# Nanobody edits against an N-acetyltransferase domain-containing protein

The nanobody covers a face of β-strands on an N-acetyltransferase domain-containing protein, where polar side chains mix with valines and an isoleucine. The surface also takes in a charged loop and a stretch leading into a helix.

Target: MQIQHQDDAQQGEFFILNDQGDRIAEFNYIWQGPEKFVANHTWVDDSLRGQGVARKLLDAAVEFARQKHVKIVPICSYVEVMFRRDKSLADVAA

Starting nanobody: EVQLVESGGGVVQPGGSLRLSCAASGSAFSELILYWYRQAAGIERELIATINHDGFTYYVDSVKGRFTISRDNSENTMYLQMNSLRAEDTGLYYCAALQFGRRGPSLYWGQGTLVTVSS

Structure prediction before any mutation:
């Protein structure tokens, strides 16, 4: 299961495709200036096994934010809950 | 697909208020993520506020406490209440909508409504 990333300097996403090229999981964000992005949406299709895919997407976004030295604004409910529950993410929480 | 029409722009004195509307058609409005952007002369369009499908909101610091984004899913309309307006709030205000589909997200834009804050 391969997480792909695209970013056009206005918005970006981490996503997984099925064999037909359809999105089956995604983490979407939009840039707010050069120092943070707003996490809009986390979605995982019902066809995927287990609950771990949303966390894998979040982990990819967190690694990206750390490498870029930016913060994540969690308006997506999943990300907001994870930031409250997991203090190891505090360095990227806006 | 999604069509957006802004209204409510105009000329107002500093300290005044305006309410912008963004009417949407062509999609399931309640599933959209909605945004207000503004563009002052000579600069790139900037995000100022967003509201997701659950009603969770975000504001940039320059408008926080003065502007309120809201949505009315029964009328397929998003609003921006702008209070305590300042000269630096002058610009074109755009609504935008993000729609998710099997091939990925699509971002749609309105045509913009002009807000001028001057004495």
């Amino acid at each position: 299961m391969q997480i792909q990333h695209q970013d056009d300097a206005q918005q970006g996403e981490f996503f997984i495709l099925n064999d037909q090229g359809d999105r089956i999981a995604e983490f979407n964000y939009i840039w707010q200036g050069p120092e943070k992005f707003v996490a809009n949406h986390t979605w995982v299709d019902d066809s995927l096994r287990g609950q771990g895919v949303a966390r894998k997407l979040l982990d990819a976004a967190v690694e990206f934010a750390r490498q870029k030295h930016v913060k994540i604004v969690p308006i997506c409910s999943y990300v907001e809950v994870m930031f409250r529950r997991d203090k190891s993410l505090a360095d990227v929480a806006a | 697909e999604v069509q957006l029409v802004e209204s409510g722009g105009g000329v107002v004195q500093p300290g005044g208020s305006l309410r912008l509307s963004c009417a949407a058609s062509g999609s399931a409005f309640s599933e959209l993520i909605l945004y207000w952007y503004r563009q002052a002369a000579g600069i790139e369009r900037e995000l100022i506020a967003t509201i997701n499908h659950d009603g969770f909101t975000y504001y940039v610091d320059s408008v926080k406490g003065r502007f309120t984004i809201s949505r009315d899913n029964s009328e397929n309309t998003m609003y921006l209440q702008m209070n305590s307006l300042r000269a630096e709030d002058t610009g074109l205000y755009y609504c935008a909508a993000l729609q998710f589909g099997r091939r990925g997200p699509s971002l749609y834009w309105g045509q913009g409504t002009l807000v001028t804050v001057s004495s």

Every structure and every effect on binding here comes from a computer model's assessment of the interface, not from measurement. Numbering is sequential along each chain and follows no antibody scheme.

At the start, the binder's CDR1 loop meets target Ile30 and Asn40, while CDR2 covers target Gln32, Val38, Val73 and Ile75. CDR3 reaches from the strands to the target loop at Gln20 to Arg23. Each step is compared with the incumbent, the best design so far.

Step 1. F56I+G104E is disfavored by the calculation. In CDR2, Ile56 only grazes the target near Ile75, much as phenylalanine does, and Glu104 in CDR3 is similarly loose beside target Gln6 and Arg23. The binder's Arg103 backbone gains a hydrogen bond to target Arg23, but binder Leu47 leaves target Gln32 and binder Tyr58 loses its bond to target Lys36. Neither edit is kept.

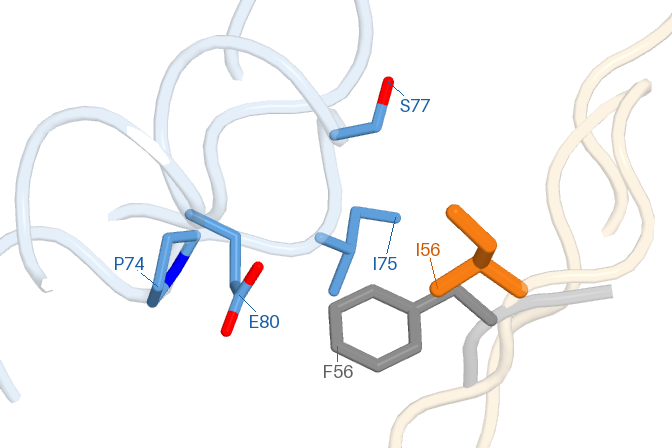
F56I beside target Pro74, Ile75, Ser77 and Glu80, with the old side chain gray, the new one orange and target residues blue. In every panel, a dashed line is a polar contact in that particular model; only those that persist from model to model count as bonds in the text.

Step 2. With L98D+G104A, predicted binding is weaker. Leu98 in CDR3 brushes target Gln11, Asn28 and Asn40, whereas aspartate finds no lasting partner. Ala104 adds no contact. Binder Phe100 also comes off target Asn28, and binder Arg102 loses its packing on target Asp22 and its backbone bond with target Arg23. The loop appears to sit less well, though either edit could be responsible.

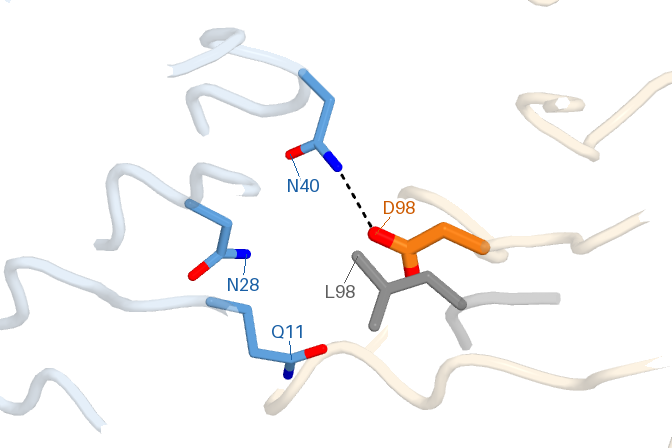
L98D with target Gln11, Asn28 and Asn40.

Step 3. G104R alone is predicted to be harmful. Like glycine, the arginine only skims target Arg23. Packing appears elsewhere, on target Gln11, His41 and Ser77, but CDR2 loses hydrogen bonds to target Ile75 and Lys36, and binder Leu47 leaves target Gln32. Glycine may allow a CDR3 shape that a side chain disturbs, which would also fit the glutamate and alanine results.

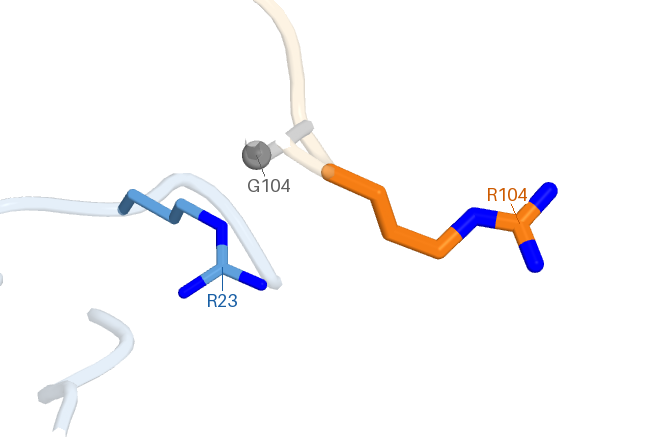
G104R next to target Arg23.

Step 4. E31G leaves predicted binding about the same. Neither glutamate nor glycine at this CDR1 position holds a steady contact with the target, so removing the charged side chain presumably costs the interface little. The starting design remains the incumbent.

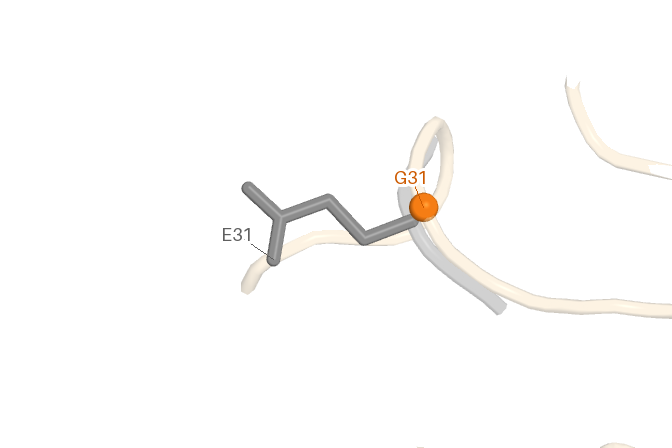
E31G, with no target residue near enough to draw.

Step 5. The calculation disfavors R103N. Arg103 in CDR3 forms a salt bridge with target Asp22 and a hydrogen bond to the backbone of target Gln20. The shorter, neutral asparagine makes neither and merely brushes target Arg23. Neighboring binder Arg102 loses its backbone bond with target Arg23 too, suggesting that Arg103 helps hold the two loops together.

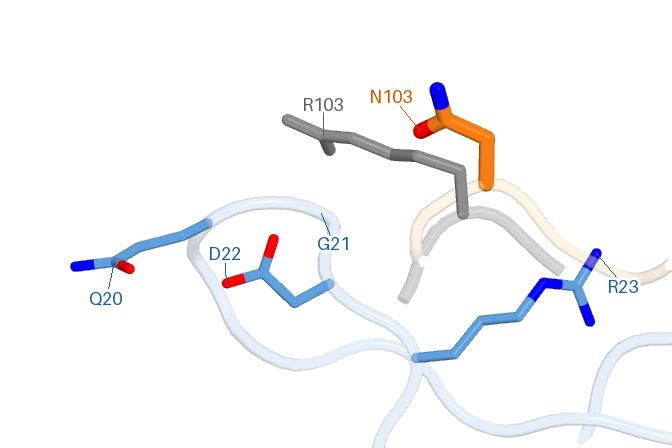
R103N at the target loop from Gln20 to Arg23.

Step 6. F56R is favored by the calculation and becomes part of the incumbent. Phe56 in CDR2 has only glancing contact with target Ile75 and Glu80. Arginine hydrogen-bonds to the target's Ile75 backbone and lies against its Ile75 and Ser77, while binder Asn52 gains packing on target Ile75. A long, flexible chain ending in hydrogen-bond donors seems to suit this partly polar patch better than an aromatic ring.

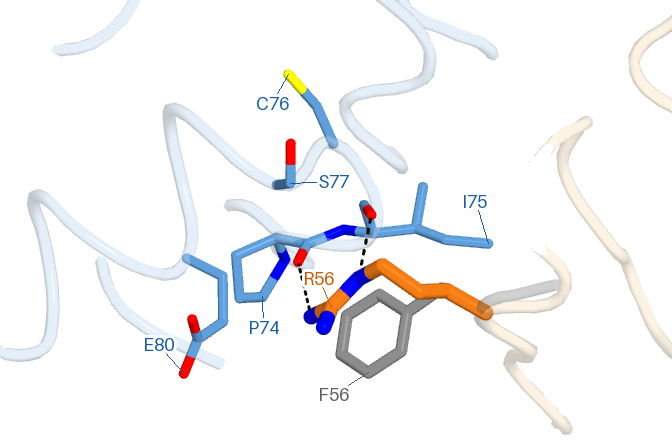
F56R with target Pro74 to Ser77 and Glu80.

Step 7. L98I is predicted to be harmless, but brings no clear gain and is not kept. Isoleucine makes the same faint contacts as leucine with target Gln11, Asn28 and Asn40, and binder Tyr35 picks up packing on target Asn40. Exchanging one hydrocarbon side chain for another still offers these amides no hydrogen-bond partner.

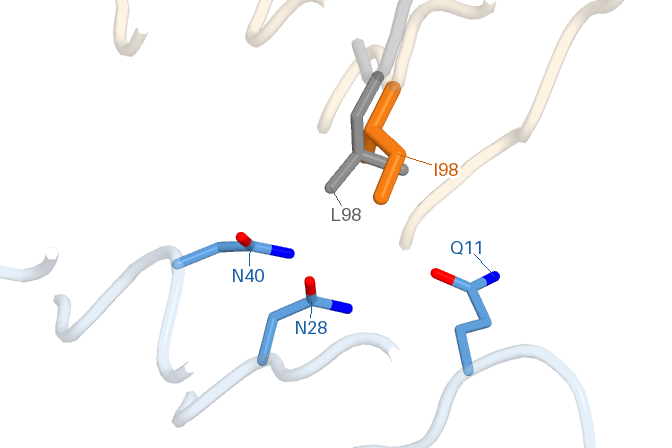
L98I near target Gln11, Asn28 and Asn40.

Step 8. Predicted binding is weaker for I33M+R56F. Met33 in CDR1 rests on target Asn40 just as isoleucine does. The restored Phe56 packs against target Ile75 but lacks arginine's backbone hydrogen bond there and its contact with target Ser77. Given step 6, the reversal is the likely cause, and methionine's own effect stays unknown.

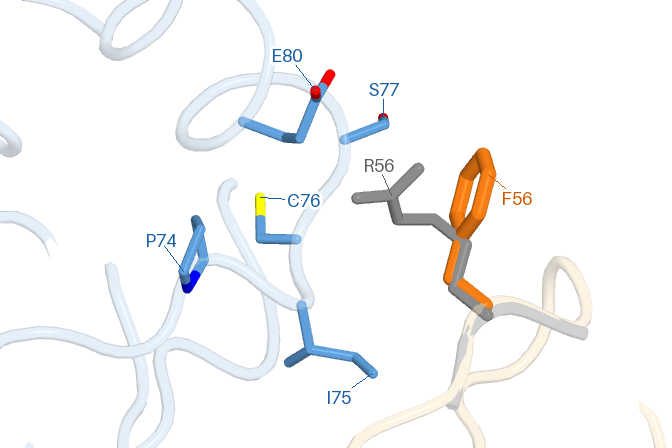
R56F beside target Ile75, Ser77 and Glu80.

Step 9. R56E is predicted to be harmful. Glutamate gives up target Ile75 for hydrogen bonds to the side chain and backbone of target Ser77. Binder Ile33 and His53 gain packing on target His41, while binder Asn52 loses its packing on target Ile75. The new carboxylate lies close to target Glu80, and that repulsion, together with the lost contacts, probably outweighs the additions.

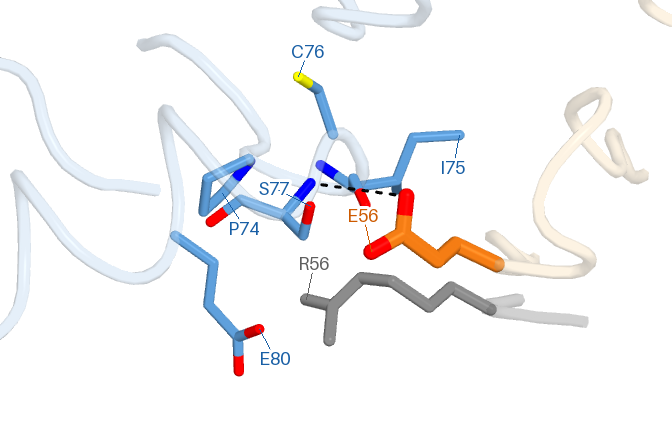
R56E with target Pro74 to Ser77 and Glu80.

Step 10. N52D+R102N is strongly disfavored by the calculation. In the incumbent, Asn52 of CDR2 sits against target Ile75, and Arg102 of CDR3 has a salt bridge to target Asp22 and a backbone bond with target Arg23. The variant cannot be placed reliably on the target, so its contacts are unknown. Both edits make the binder more negative, plausibly a poor match for a site with several acidic residues.

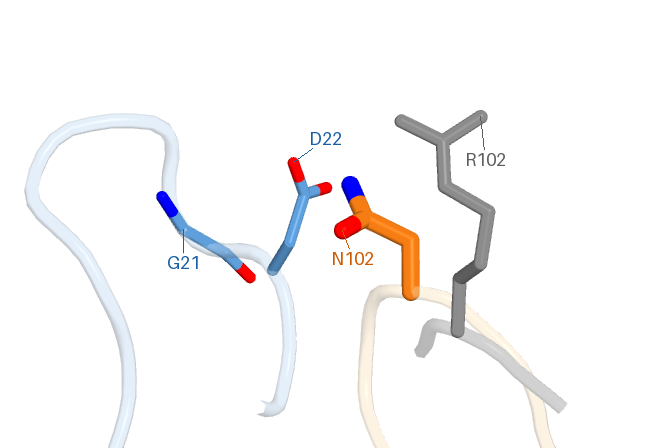
R102N with target Gly21 and Asp22.

Step 11. I33S+P105Q gives weaker predicted binding. In CDR3, Gln105 keeps proline's contact with target Glu13, adds target Gln11 and Asn28, and hydrogen-bonds to the backbone of target Gly12. In CDR1, the small Ser33 hardly reaches target Asn40, which isoleucine covers. The lost packing or the loss of proline's rigidity may outweigh the new contacts, but the pair does not separate them.

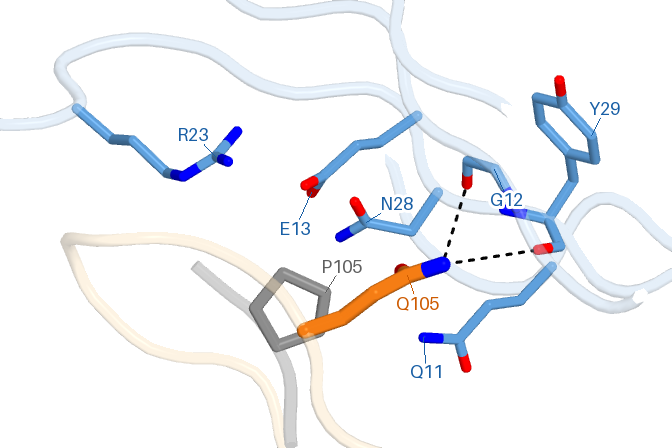
P105Q among target Gln11, Gly12, Glu13 and Asn28.

Step 12. R56V+R103H is predicted to be very harmful. Val56 still touches target Ile75, but without the hydrogen bond or the reach to target Ser77. His103 only grazes the charged loop, losing the salt bridge to target Asp22 and the bonds to the backbone of target Gly21 and Gln20. Polar contacts disappear from CDR2 and CDR3 together, which may explain the size of the drop.

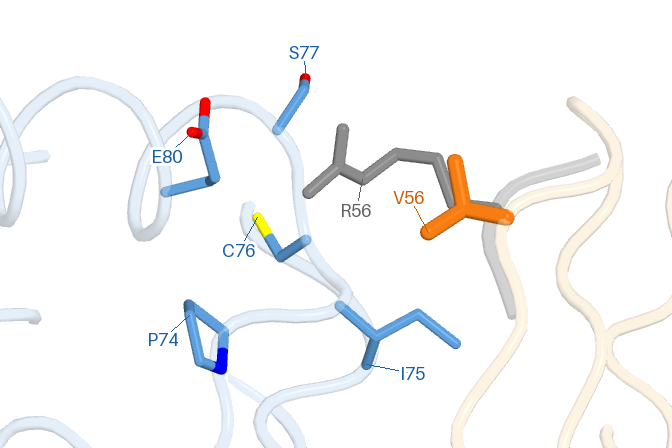
R56V near target Ile75, Ser77 and Glu80.

Step 13. R103N, now on the incumbent carrying Arg56, is again disfavored. Asparagine forfeits the salt bridge to target Asp22 and the hydrogen bonds to target Gln20 and Gly21. Binder Arg102 also loses its packing on target Asp22 and its backbone bond with target Arg23. The improved CDR2 apparently does not make Arg103 dispensable.

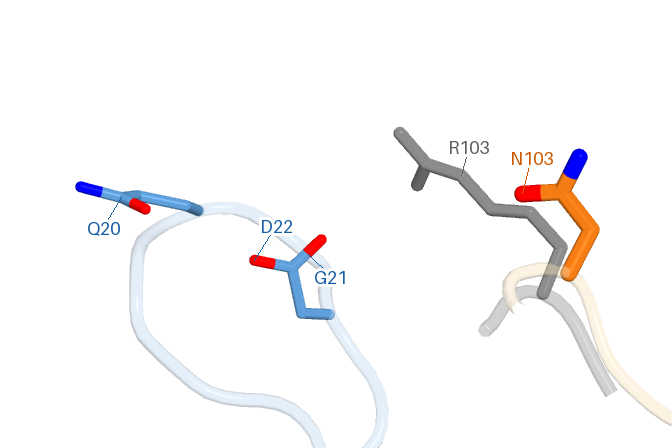
R103N with target Gln20, Gly21 and Asp22.

Step 14. With Y58R+L98V, predicted binding is far weaker. The incumbent's Tyr58 hydrogen-bonds to target Gln32 and spreads its ring over target Val38, Val73 and Ile75, whereas its Leu98 makes only marginal contact. The model finds no trustworthy arrangement for the variant. A charge in place of a ring on this hydrophobic patch is a plausible cause, although Val98 may contribute.

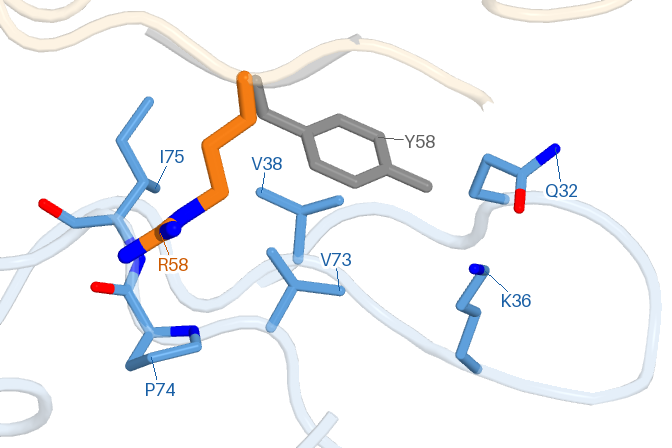
Y58R laid onto the earlier design's pose, with target Gln32, Val38, Val73 and Ile75.

Step 15. F100Y is neutral in the calculation. Either ring at this CDR3 position lies against target Glu26, Asn28 and His41, and the added hydroxyl makes no new hydrogen bond. The shared aromatic surface seems to be what counts. The incumbent keeps Phe100.

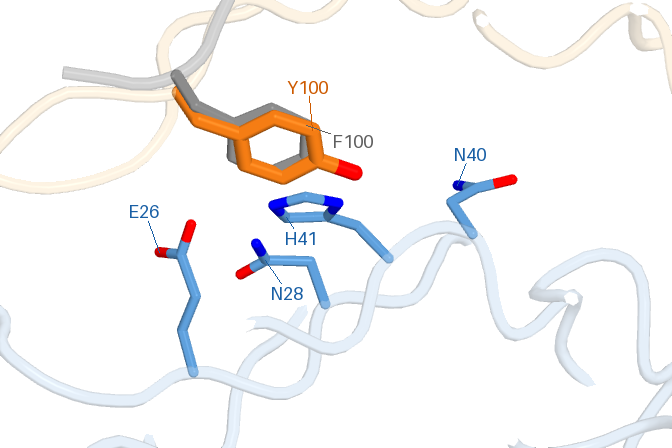
F100Y with target Glu26, Asn28, Asn40 and His41.

Step 16. The calculation heavily disfavors Y58G+R102E. Glycine strips away the tyrosine's packing and its bond to target Gln32, leaving a faint touch on target Ile75. Glu102 loses the salt bridge to target Asp22, whose charge it now shares, and the backbone bond with target Arg23. Binder Tyr35 gains packing on target Asn40, but both losses probably weigh much more.

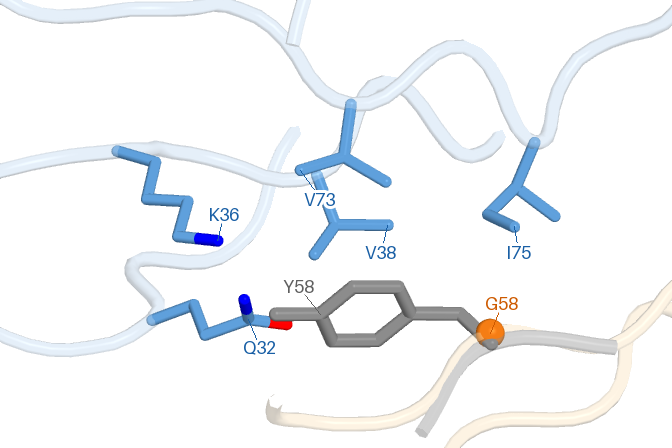
Y58G beside target Gln32, Lys36, Val38, Val73 and Ile75.

Step 17. I33T is predicted to be harmful. The smaller, more polar threonine scarcely meets target Asn40, and new packing there by binder Tyr35 does not make up the difference. Serine loses the same contact in step 11 and methionine keeps it in step 8, so this CDR1 position appears to need nonpolar bulk.

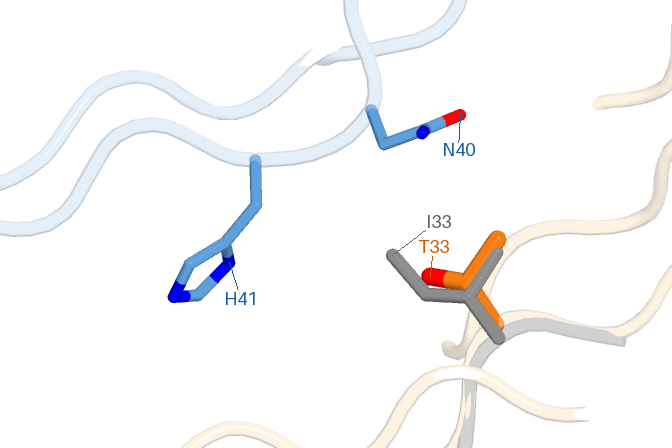
I33T next to target Asn40 and His41.

Step 18. Predicted binding is much stronger with D54E+L98T, and both edits join the incumbent. Asp54 in CDR2 has no steady target contact, while glutamate, one carbon longer, hydrogen-bonds to target Ser77. In CDR3, Thr98 replaces leucine's loose contacts with a hydrogen bond to target Gln11. Further bonds form from binder framework residue Tyr37 to target Gln10 and from the binder's Arg103 backbone to target Arg23. Each edit supplies a polar partner, so neither can take the credit alone.

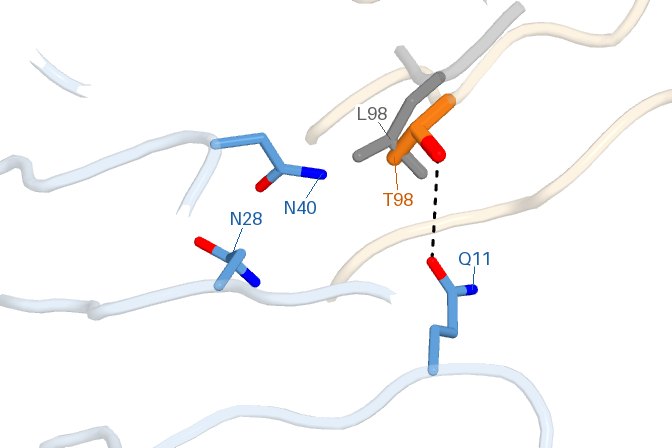
L98T with target Gln11, Asn28 and Asn40.

Step 19. Y35H makes little difference to predicted binding and is not carried forward. Histidine at this CDR1 position keeps tyrosine's packing on target Ile30 but drops its hydrogen bond to target Asn40. The ring contact may therefore matter more than that bond.

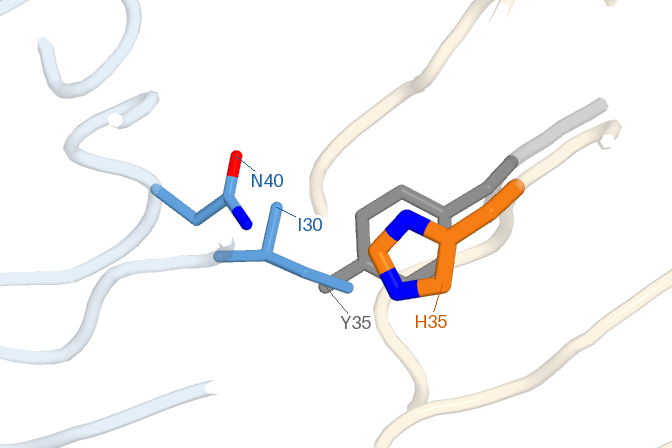
Y35H beside target Ile30 and Asn40.

The best design overall is the incumbent from step 18, carrying D54E+F56R+L98T. Its predicted binding is much stronger than that of the starting nanobody, and its interface is modelled with confidence.

Final nanobody: EVQLVESGGGVVQPGGSLRLSCAASGSAFSELILYWYRQAAGIERELIATINHEGRTYYVDSVKGRFTISRDNSENTMYLQMNSLRAEDTGLYYCAATQFGRRGPSLYWGQGTLVTVSS

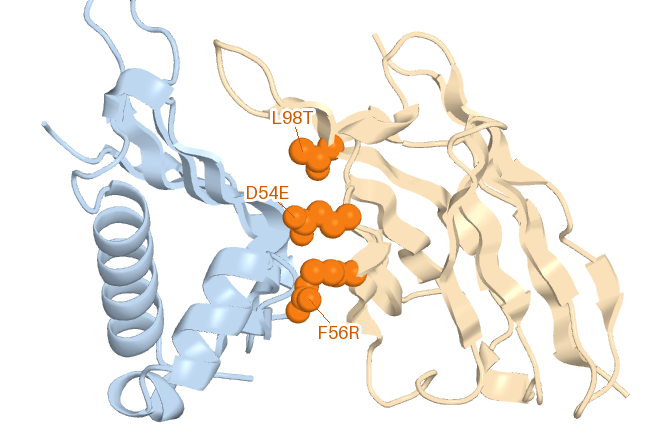
The whole final complex, with the target pale blue, the binder pale orange and the side chains that differ from the start as orange spheres.

The predictions favor a binder that meets the target's Asp22 loop with arginines at 102 and 103, followed by glycine at 104. In CDR2 they favor Tyr58 over target Val38, Val73 and Ile75, and Arg56 reaching the target's Ile75 backbone alongside binder Asn52. Support for positions 52, 58 and 102 comes from contacts and paired edits only. Binder Glu54 and Thr98 are favored as a pair, giving hydrogen-bond partners to target Ser77 and Gln11. Across the strands, binder position 33 prefers a bulky nonpolar side chain against target Asn40, while binder positions 35 and 100 each tolerate a different ring.

By the same predictions, the changes to avoid in the binder are shortening the interface arginines, putting an acid at 56 near target Glu80, shrinking Ile33, removing the ring at 58 and adding a side chain at 104.